The target is a sulfotransferase family 2 domain-containing protein from Kordiimonas. Its site combines a leucine-rich surface, bordered by charged residues, with a more polar region of loops and helices. The starting design is a 63-residue minibinder that meets it with two helices and an acidic tail.

Target sequence: MSVYNKALNIRYYPVPKVACTSVKQVLYTLEHGTNHGGGGIHKVYATLVFDLPQPERQPDELRIALVRDPIERFVSAYRNRVHGHEEAAHWKLRKQGLPLTLKPFPTLNEFVHDLADYQALVPSLEHHTLPMVTFLGANPEAYDHIFHLDNIGALETLLSERAGHTVRLPVTQTKGPAISSEALGTAEREMLRSYYQHDYAFLARLNAPALG

Starting binder: MTKKERIVLRMMPKRFPRILAIAKRMAGRPPTPSEVKIILDYVIEETSDFYFGGDSSYYDDDD

Structure prediction before any mutation:
């Protein structure tokens, strides 16, 4: 589902671990003239799975999204949610007398192997590791602009042009230890490529027109 | 039917069987009726909190 900003006539489609807190904060300020107090921004602007029908397009509306490499996004989610927020150690079903166990601090490679169990038992771990196409749909042509996280300046330029003044996206630090995707084993990297195959197909279509 | 009820009914067929299958695998036996009820109640509550902005911290997306 999407965030509509009336002041800019922009519809933003958030994806977890792809700058959505920063973008939601900026869009809130541009709409309301004041900053939002942080902790409740996702209650104001929810990050929801893609669904049909989409809202009716307004005249001159721009539909935008951000993307990043799916494996880098996964590692960011692991750092943030498993270690930064300790969500594998503190899940609600853990203490209900059920025969359910999860390793509370898995290594990156252990987390890949048991991902389906973590996702089923811990909703936040699922939310932050679901493929980007779960939130965007499978068709990049539905969007007027798709920005890569590595080129956030292009988004700042669009927002600044539409706002008529300089707009910067705040830099937010990911809570959690510095863990690199280089820690992934070969087998685990291939498991993630398979799991994110539709994200990679989406990204390939985004880049394909340059081969004309 | 409320928006919350529609989302819970849409998501329940996906989450509930997954958790039951994990419980069966980890225990080496089918879940008991009491265990099934605990899992069901959890799925209903967590699906509502997850999609409607409950007190869960998993909406804190540090990018």
């Amino acid at each position: 589902m999407s965030v509509y900003n009336k002041a800019l006539n922009i519809r933003y489609y958030p994806v977890p671990k792809v700058a959505c807190t920063s973008v939601k904060q900026v869009l809130y300020t541009l709409e309301h003239g004041t900053n939002h107090g942080g902790g409740g921004i996702h209650k104001v602007y929810a990050t929801l799975v893609f669904d049909l029908p989409q809202p009716e397009r307004q005249p001159d509306e721009l539909r935008i999204a951000l993307v990043r490499d799916p494996i880098e996004r996964f590692v960011s989610a692991y750092r943030n949610r498993v270690h930064g927020h300790e969500e594998a150690a503190h899940w609600k079903l853990r203490k209900q007398g059920l025969p359910l166990t999860l390793k509370p601090f898995p290594t990156l490679n252990e987390f890949v192997h048991d991902l389906a169990d973590y996702q089923a038992l811990v909703p936040s771990l699922e939310h932050h590791t679901l493929p980007m196409v779960t939130f965007l749909g499978a068709n990049p042509e539905a969007y007027d602009h798709i920005f890569h996280l590595d080129n956030i300046g292009a988004l700042e330029t669009l927002l600044s042009e539409r706002a008529g003044h300089t707009v910067r996206l705040p830099v937010t630090q990911t809570k959690g230890p510095a863990i690199s995707s280089e820690a992934l084993g070969t087998a685990e990297r291939e498991m993630l490529r398979s799991y994110y195959q539709h994200d990679y197909a989406f990204l390939a279509r985004l880049n394909a027109p340059a081969l004309g | 039917m409320t928006k919350k009820e529609r989302i819970v009914l849409r998501m329940m067929p996906k989450r509930f069987p997954r958790i039951l299958a994990i419980a069966k695998r980890m225990a080496g036996r089918p879940p008991t009726p009491s265990e099934v009820k605990i899992i069901l109640d959890y799925v209903i509550e967590e699906t509502s909190d997850f999609y409607f902005g409950g007190d869960s911290s998993y909406y804190d997306d540090d990018d």

All structures and outcomes described here are computed predictions, and none has been measured.

## Variant 1

I38K, E46S and D60S: predicted binding improves over the starting design. On binder helix 2, Lys38 keeps the contact with target Leu98 and adds a hydrogen bond to the target's Gln96 backbone. Binder Ser46 gives up a salt bridge to target Lys92, and Ser60 a backbone hydrogen bond to target Arg81. No edit can be credited alone, and all three enter the baseline.

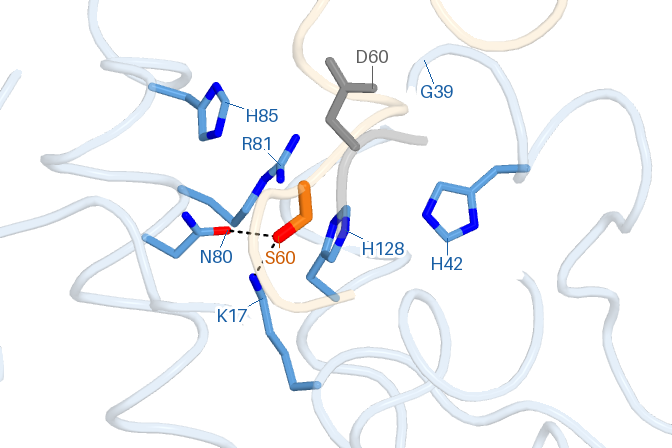
D60S near target Lys17, Asn80 and Arg81, with the old side chain gray, the new one orange and target residues blue. Here and below, any dashes link polar atoms that lie close in one sampled model; some don't hold up in repeat predictions, and the text doesn't count them.

## Variant 2

In this model, R15L, F50S and D63Q appear to leave the binder far worse at binding, with no reliable placement. In the baseline, binder Arg15 hydrogen-bonds to the target backbone at Ala120 and Leu121, while Phe50 covers target Pro123, Ser124 and His127. Removing those donors and that ring plausibly costs two anchors.

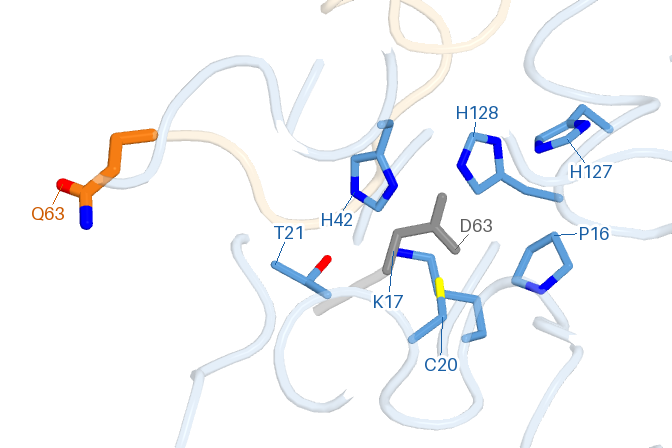
D63Q near target Lys17, Cys20 and Thr21, with the variant laid onto the baseline pose.

## Variant 3

The predicted verdict on I19L, I39V and D61L is far worse. Binder Leu19 keeps target Ala120 and Leu121, and Val39 rests against target Leu98. The pose shifts, and binder residue 61 trades target Lys175 for His42. Leucine may be a poor substitute for a carboxylate in these polar surroundings.

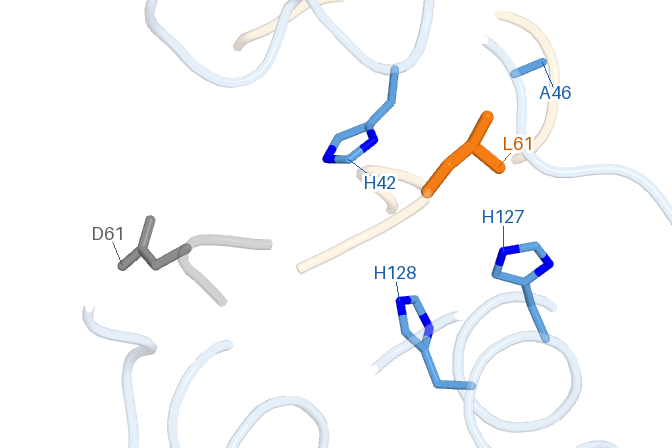
D61L near target His42, His127 and His128, with the old binder laid onto the new pose.

## Variant 4

After I39M, Y42F and E45R, the binder is expected to bind much more loosely. Binder Phe42 lacks the tyrosine hydroxyl and loses the hydrogen bond to the target's Leu121 backbone. Reversing the charge at binder position 45 removes a salt bridge with target Lys92. Either loss could matter, whereas binder Met39 only grazes target Leu98, as isoleucine does.

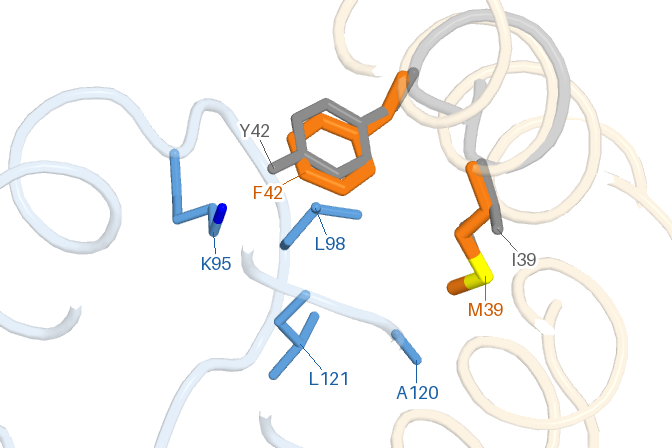
Y42F and I39M near target Lys95, Leu98 and Leu121, with the old binder laid onto the new pose.

## Variant 5

Under I19L, I22L and M26Q, the predicted interaction is essentially unaffected. Both new leucines lie against target Leu100, and binder Gln26 hydrogen-bonds to the target's Thr101 backbone. Gains may offset losses, which include the salt bridge from binder Arg18 to target Glu126. The baseline is unchanged.

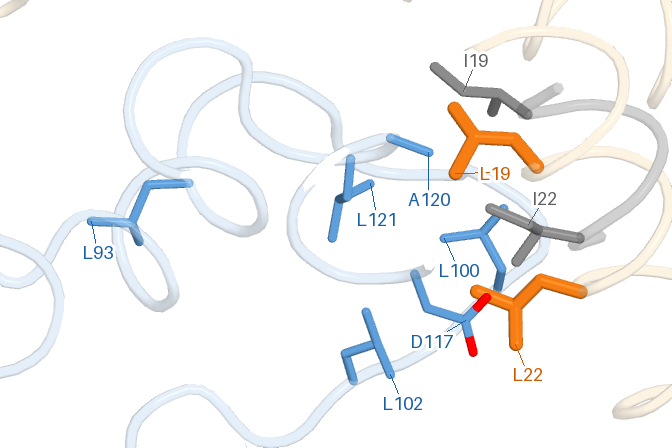
I22L and I19L near target Leu100, Leu102 and Leu121.

## Variant 6

With E35Y, Y42V and D63S included, the binder is predicted to fall far short of the baseline. Its position on the target becomes uncertain. Valine probably cannot replace binder Tyr42, which contacts target Trp91 and hydrogen-bonds to target Leu121, although the other edits may contribute.

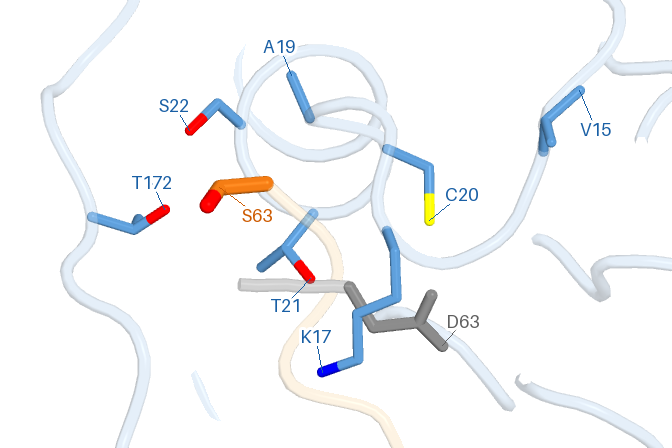
D63S near target Ala19, Cys20 and Thr21, with the variant laid onto the baseline pose.

## Variant 7

R15Q, S60P and D62H: modelled binding deteriorates sharply. Binder Gln15 loses the arginine's hydrogen bonds to the target backbone, and His62 loses the aspartate's salt bridge with target Lys17. Binder Pro60 gains contacts with target Thr21 and His128, apparently too little to compensate.

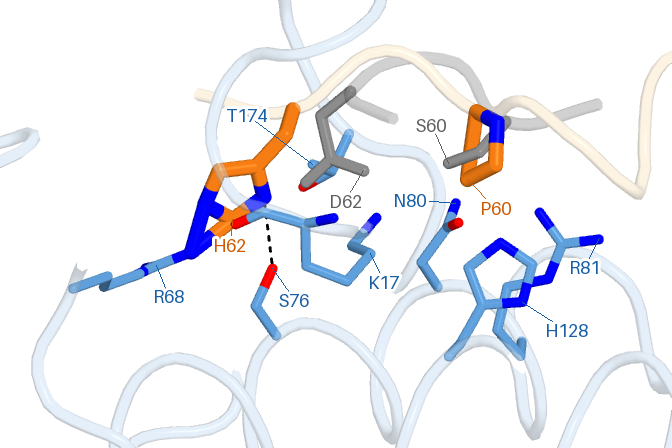
D62H and S60P near target Lys17, His128 and Thr174.

## Variant 8

In this model, K38I, E45Y and F50L appear to weaken binding. Binder Ile38 gives up the hydrogen bond to target Gln96, and Tyr45 the salt bridge to target Lys92. Binder Leu50 retains target Pro123 and His127 but not Ser124, suggesting that leucine only partly replaces the ring.

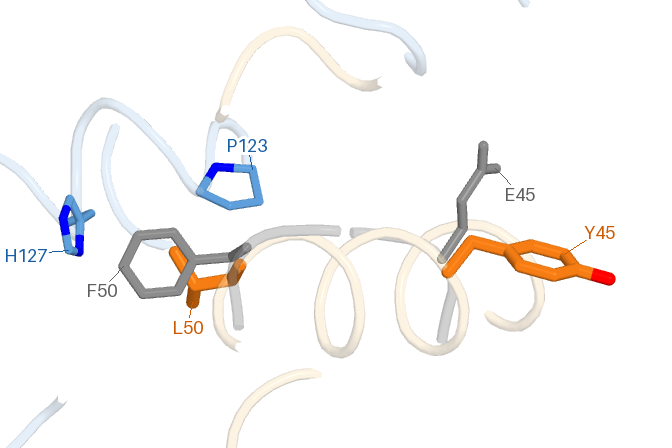
F50L and E45Y with target Pro123 and His127, with the old binder laid onto the new pose.

## Variant 9

In a word, the prediction for K38L, S46Y and Y59T is worse. Binder Leu38 lacks the hydrogen bond to target Gln96, and Thr59 loses the tyrosine's contacts with target His42 and Arg81. The pose shifts, and these losses seem to outweigh binder Tyr46 reaching target Lys92.

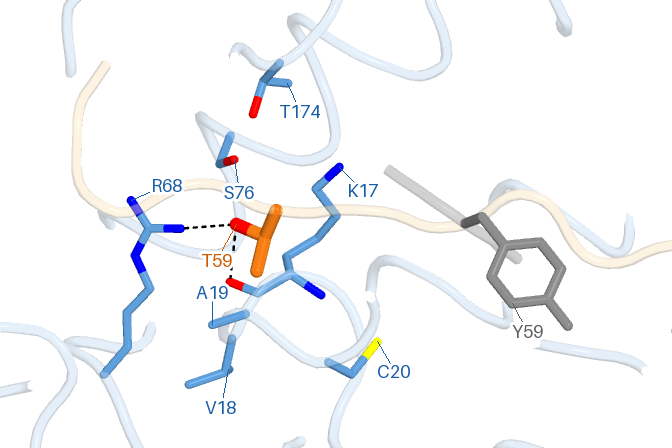
Y59T near target Lys17, Val18 and Ala19, with the old binder laid onto the new pose.

## Variant 10

After A23R, E35K and F50A, expected binding is far looser, and no dependable pose emerges. Alanine removes the ring that covers target Pro123 and His127. The other edits put positive charges where the baseline meets target Leu100 and Pro99, probably a poor match for that nonpolar surface.

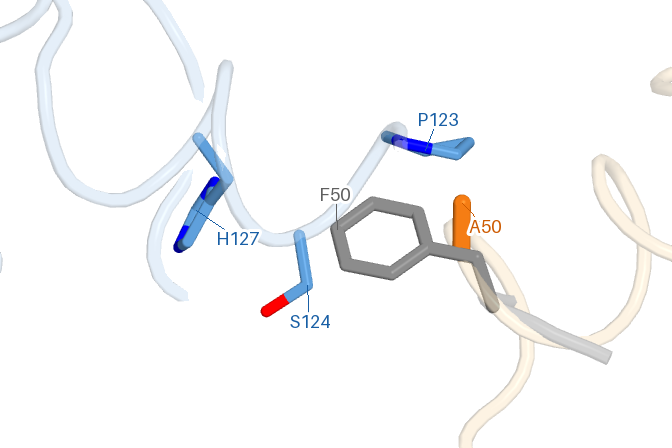
F50A near target Pro123, Ser124 and His127, with the variant laid onto the baseline pose.

## Variant 11

Under I19L, A23P and S46N, the computed interaction is strongly disfavored. The binder cannot be placed with confidence, so no new contacts explain the result. Proline is a plausible cause, since it can disrupt helix 1 where binder Ala23 meets target Leu100.

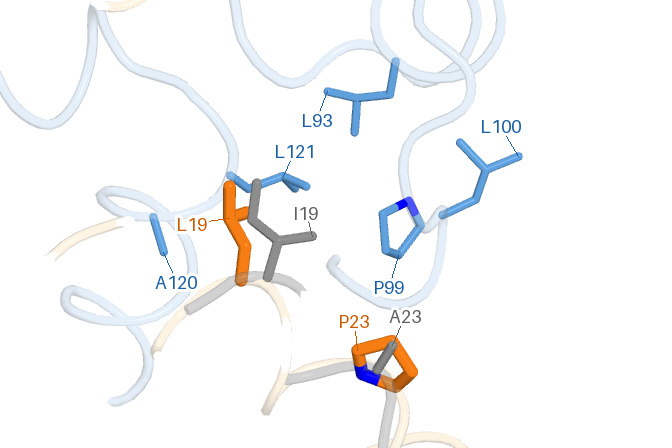
I19L and A23P near target Pro99, Leu100 and Leu121.

## Variant 12

With M11F, I19L and D63N included, the binder is predicted to outbind the baseline. Binder Phe11 reaches target Glu126 and Leu130, whereas methionine has no lasting contact, and Leu19 adds target Leu100. Binder Asn63 turns a glancing approach into hydrogen bonds with target Ala19, Thr21 and Ser22, perhaps helped by an amide that can donate as well as accept. Their contributions are not separated, and all three edits enter the baseline.

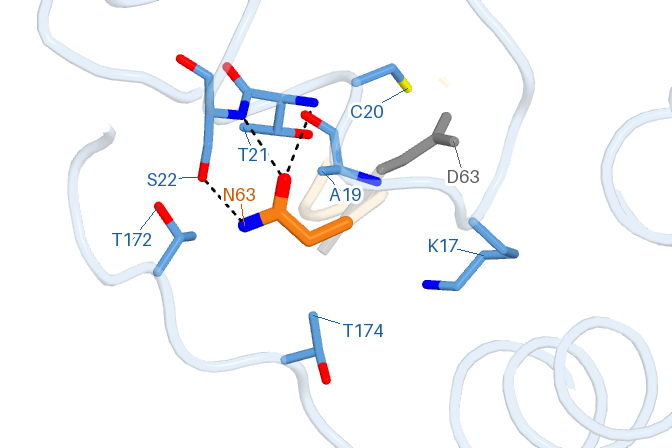
D63N near target Ala19, Thr21 and Ser22.

## Variant 13

I7V, T47N and Y58F: predicted binding falls far below the new baseline. The shorter binder Val7 loses target Leu48, and Asn47 has no stable partner. Binder Phe58 keeps target His127, but binder Tyr51 loses both its hydrogen bond to that histidine and its packing against target Leu48. Part of the cost may therefore be indirect.

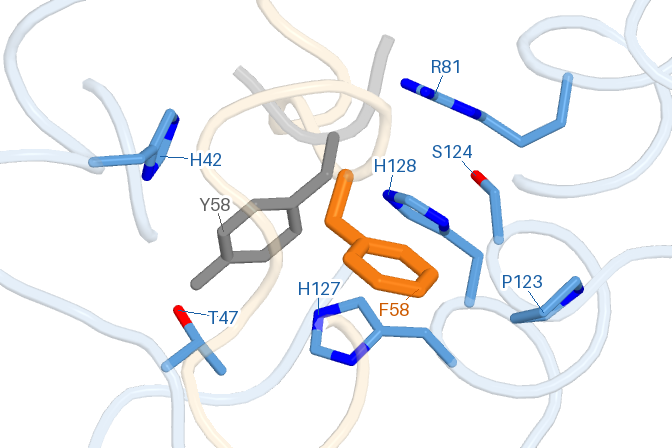
Y58F near target His42, Ser124 and His127.

## Variant 14

In this model, I7V, R15S and M26L appear to make binding much weaker. Binder Val7 only brushes target Leu48, while Ser15 keeps the hydrogen bond to target Ala120 but loses target Pro123. The shorter side chains seem to cost more than binder Leu26 gains at target Leu100 and Thr101.

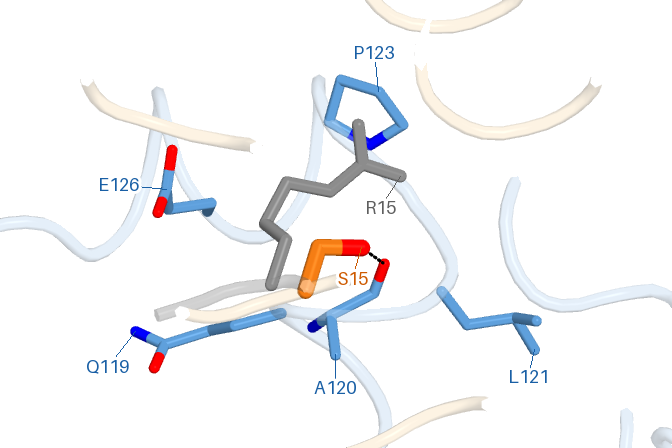
R15S near target Ala120, Pro123 and Glu126.

## Variant 15

The prediction for R18F, L19M and D62Q is, in short, far worse, with no trustworthy pose. The edits remove the charges behind two baseline salt bridges, binder Arg18 to target Asp117 and binder Asp62 to target Lys17. This plausibly loosens both helix 1 and the tail, though the methionine's role is unresolved.

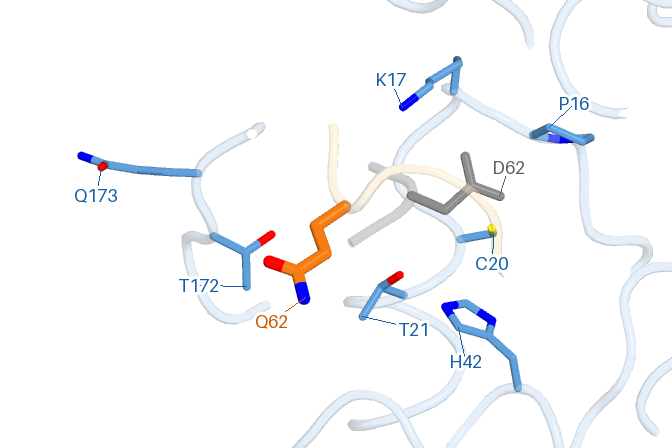
D62Q near target Pro16, Lys17 and Thr21.

## The resulting design

Variant 12 is the best overall and is predicted to bind far better than the start. It carries M11F, I19L, I38K, E46S, D60S and D63N.

Final binder: MTKKERIVLRFMPKRFPRLLAIAKRMAGRPPTPSEVKKILDYVIESTSDFYFGGDSSYYSDDN

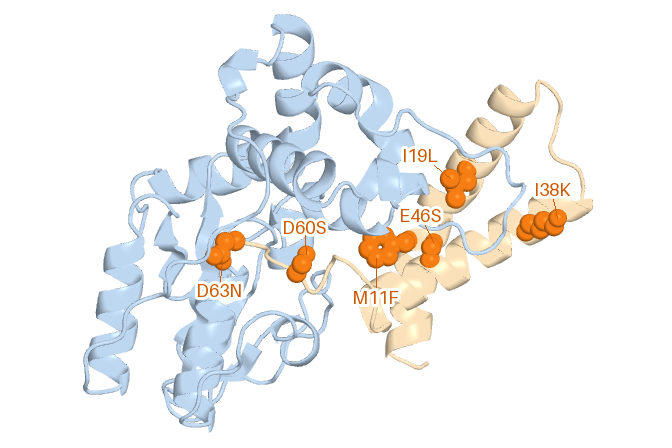
The final complex, with the target pale blue, the binder pale orange and side chains that differ from the start as orange spheres.

## What the target wants

Because the edits come in groups, preferences at single positions are inferences. On binder helix 1, the predictions favor arginine at 15 for the target's Ala120 backbone and Pro123, and at 18 for target Asp117. They also favor hydrophobic side chains with enough reach: binder Ile7 on target Leu48, Phe11 on target Leu130, and leucine or isoleucine at 19 and 22 on the leucine-rich surface.

On binder helix 2, they favor Lys38 beside target Leu98, a retained Glu45, and aromatic residues: Tyr42 bonding to the target's Leu121 backbone, with Phe50 and Tyr51 around target His127. In the binder's tail, they favor Tyr59 against target His42, Asp61 near target Asn80 and His85, Asp62 paired with target Lys17, and a hydrogen-bonding Asn63.

The predictions disfavor combinations that shorten binder residues 7 or 15, remove the hydroxyl at 42 or the ring at 50, neutralize 18, 61 or 62, or replace the small Ala23 with proline or arginine.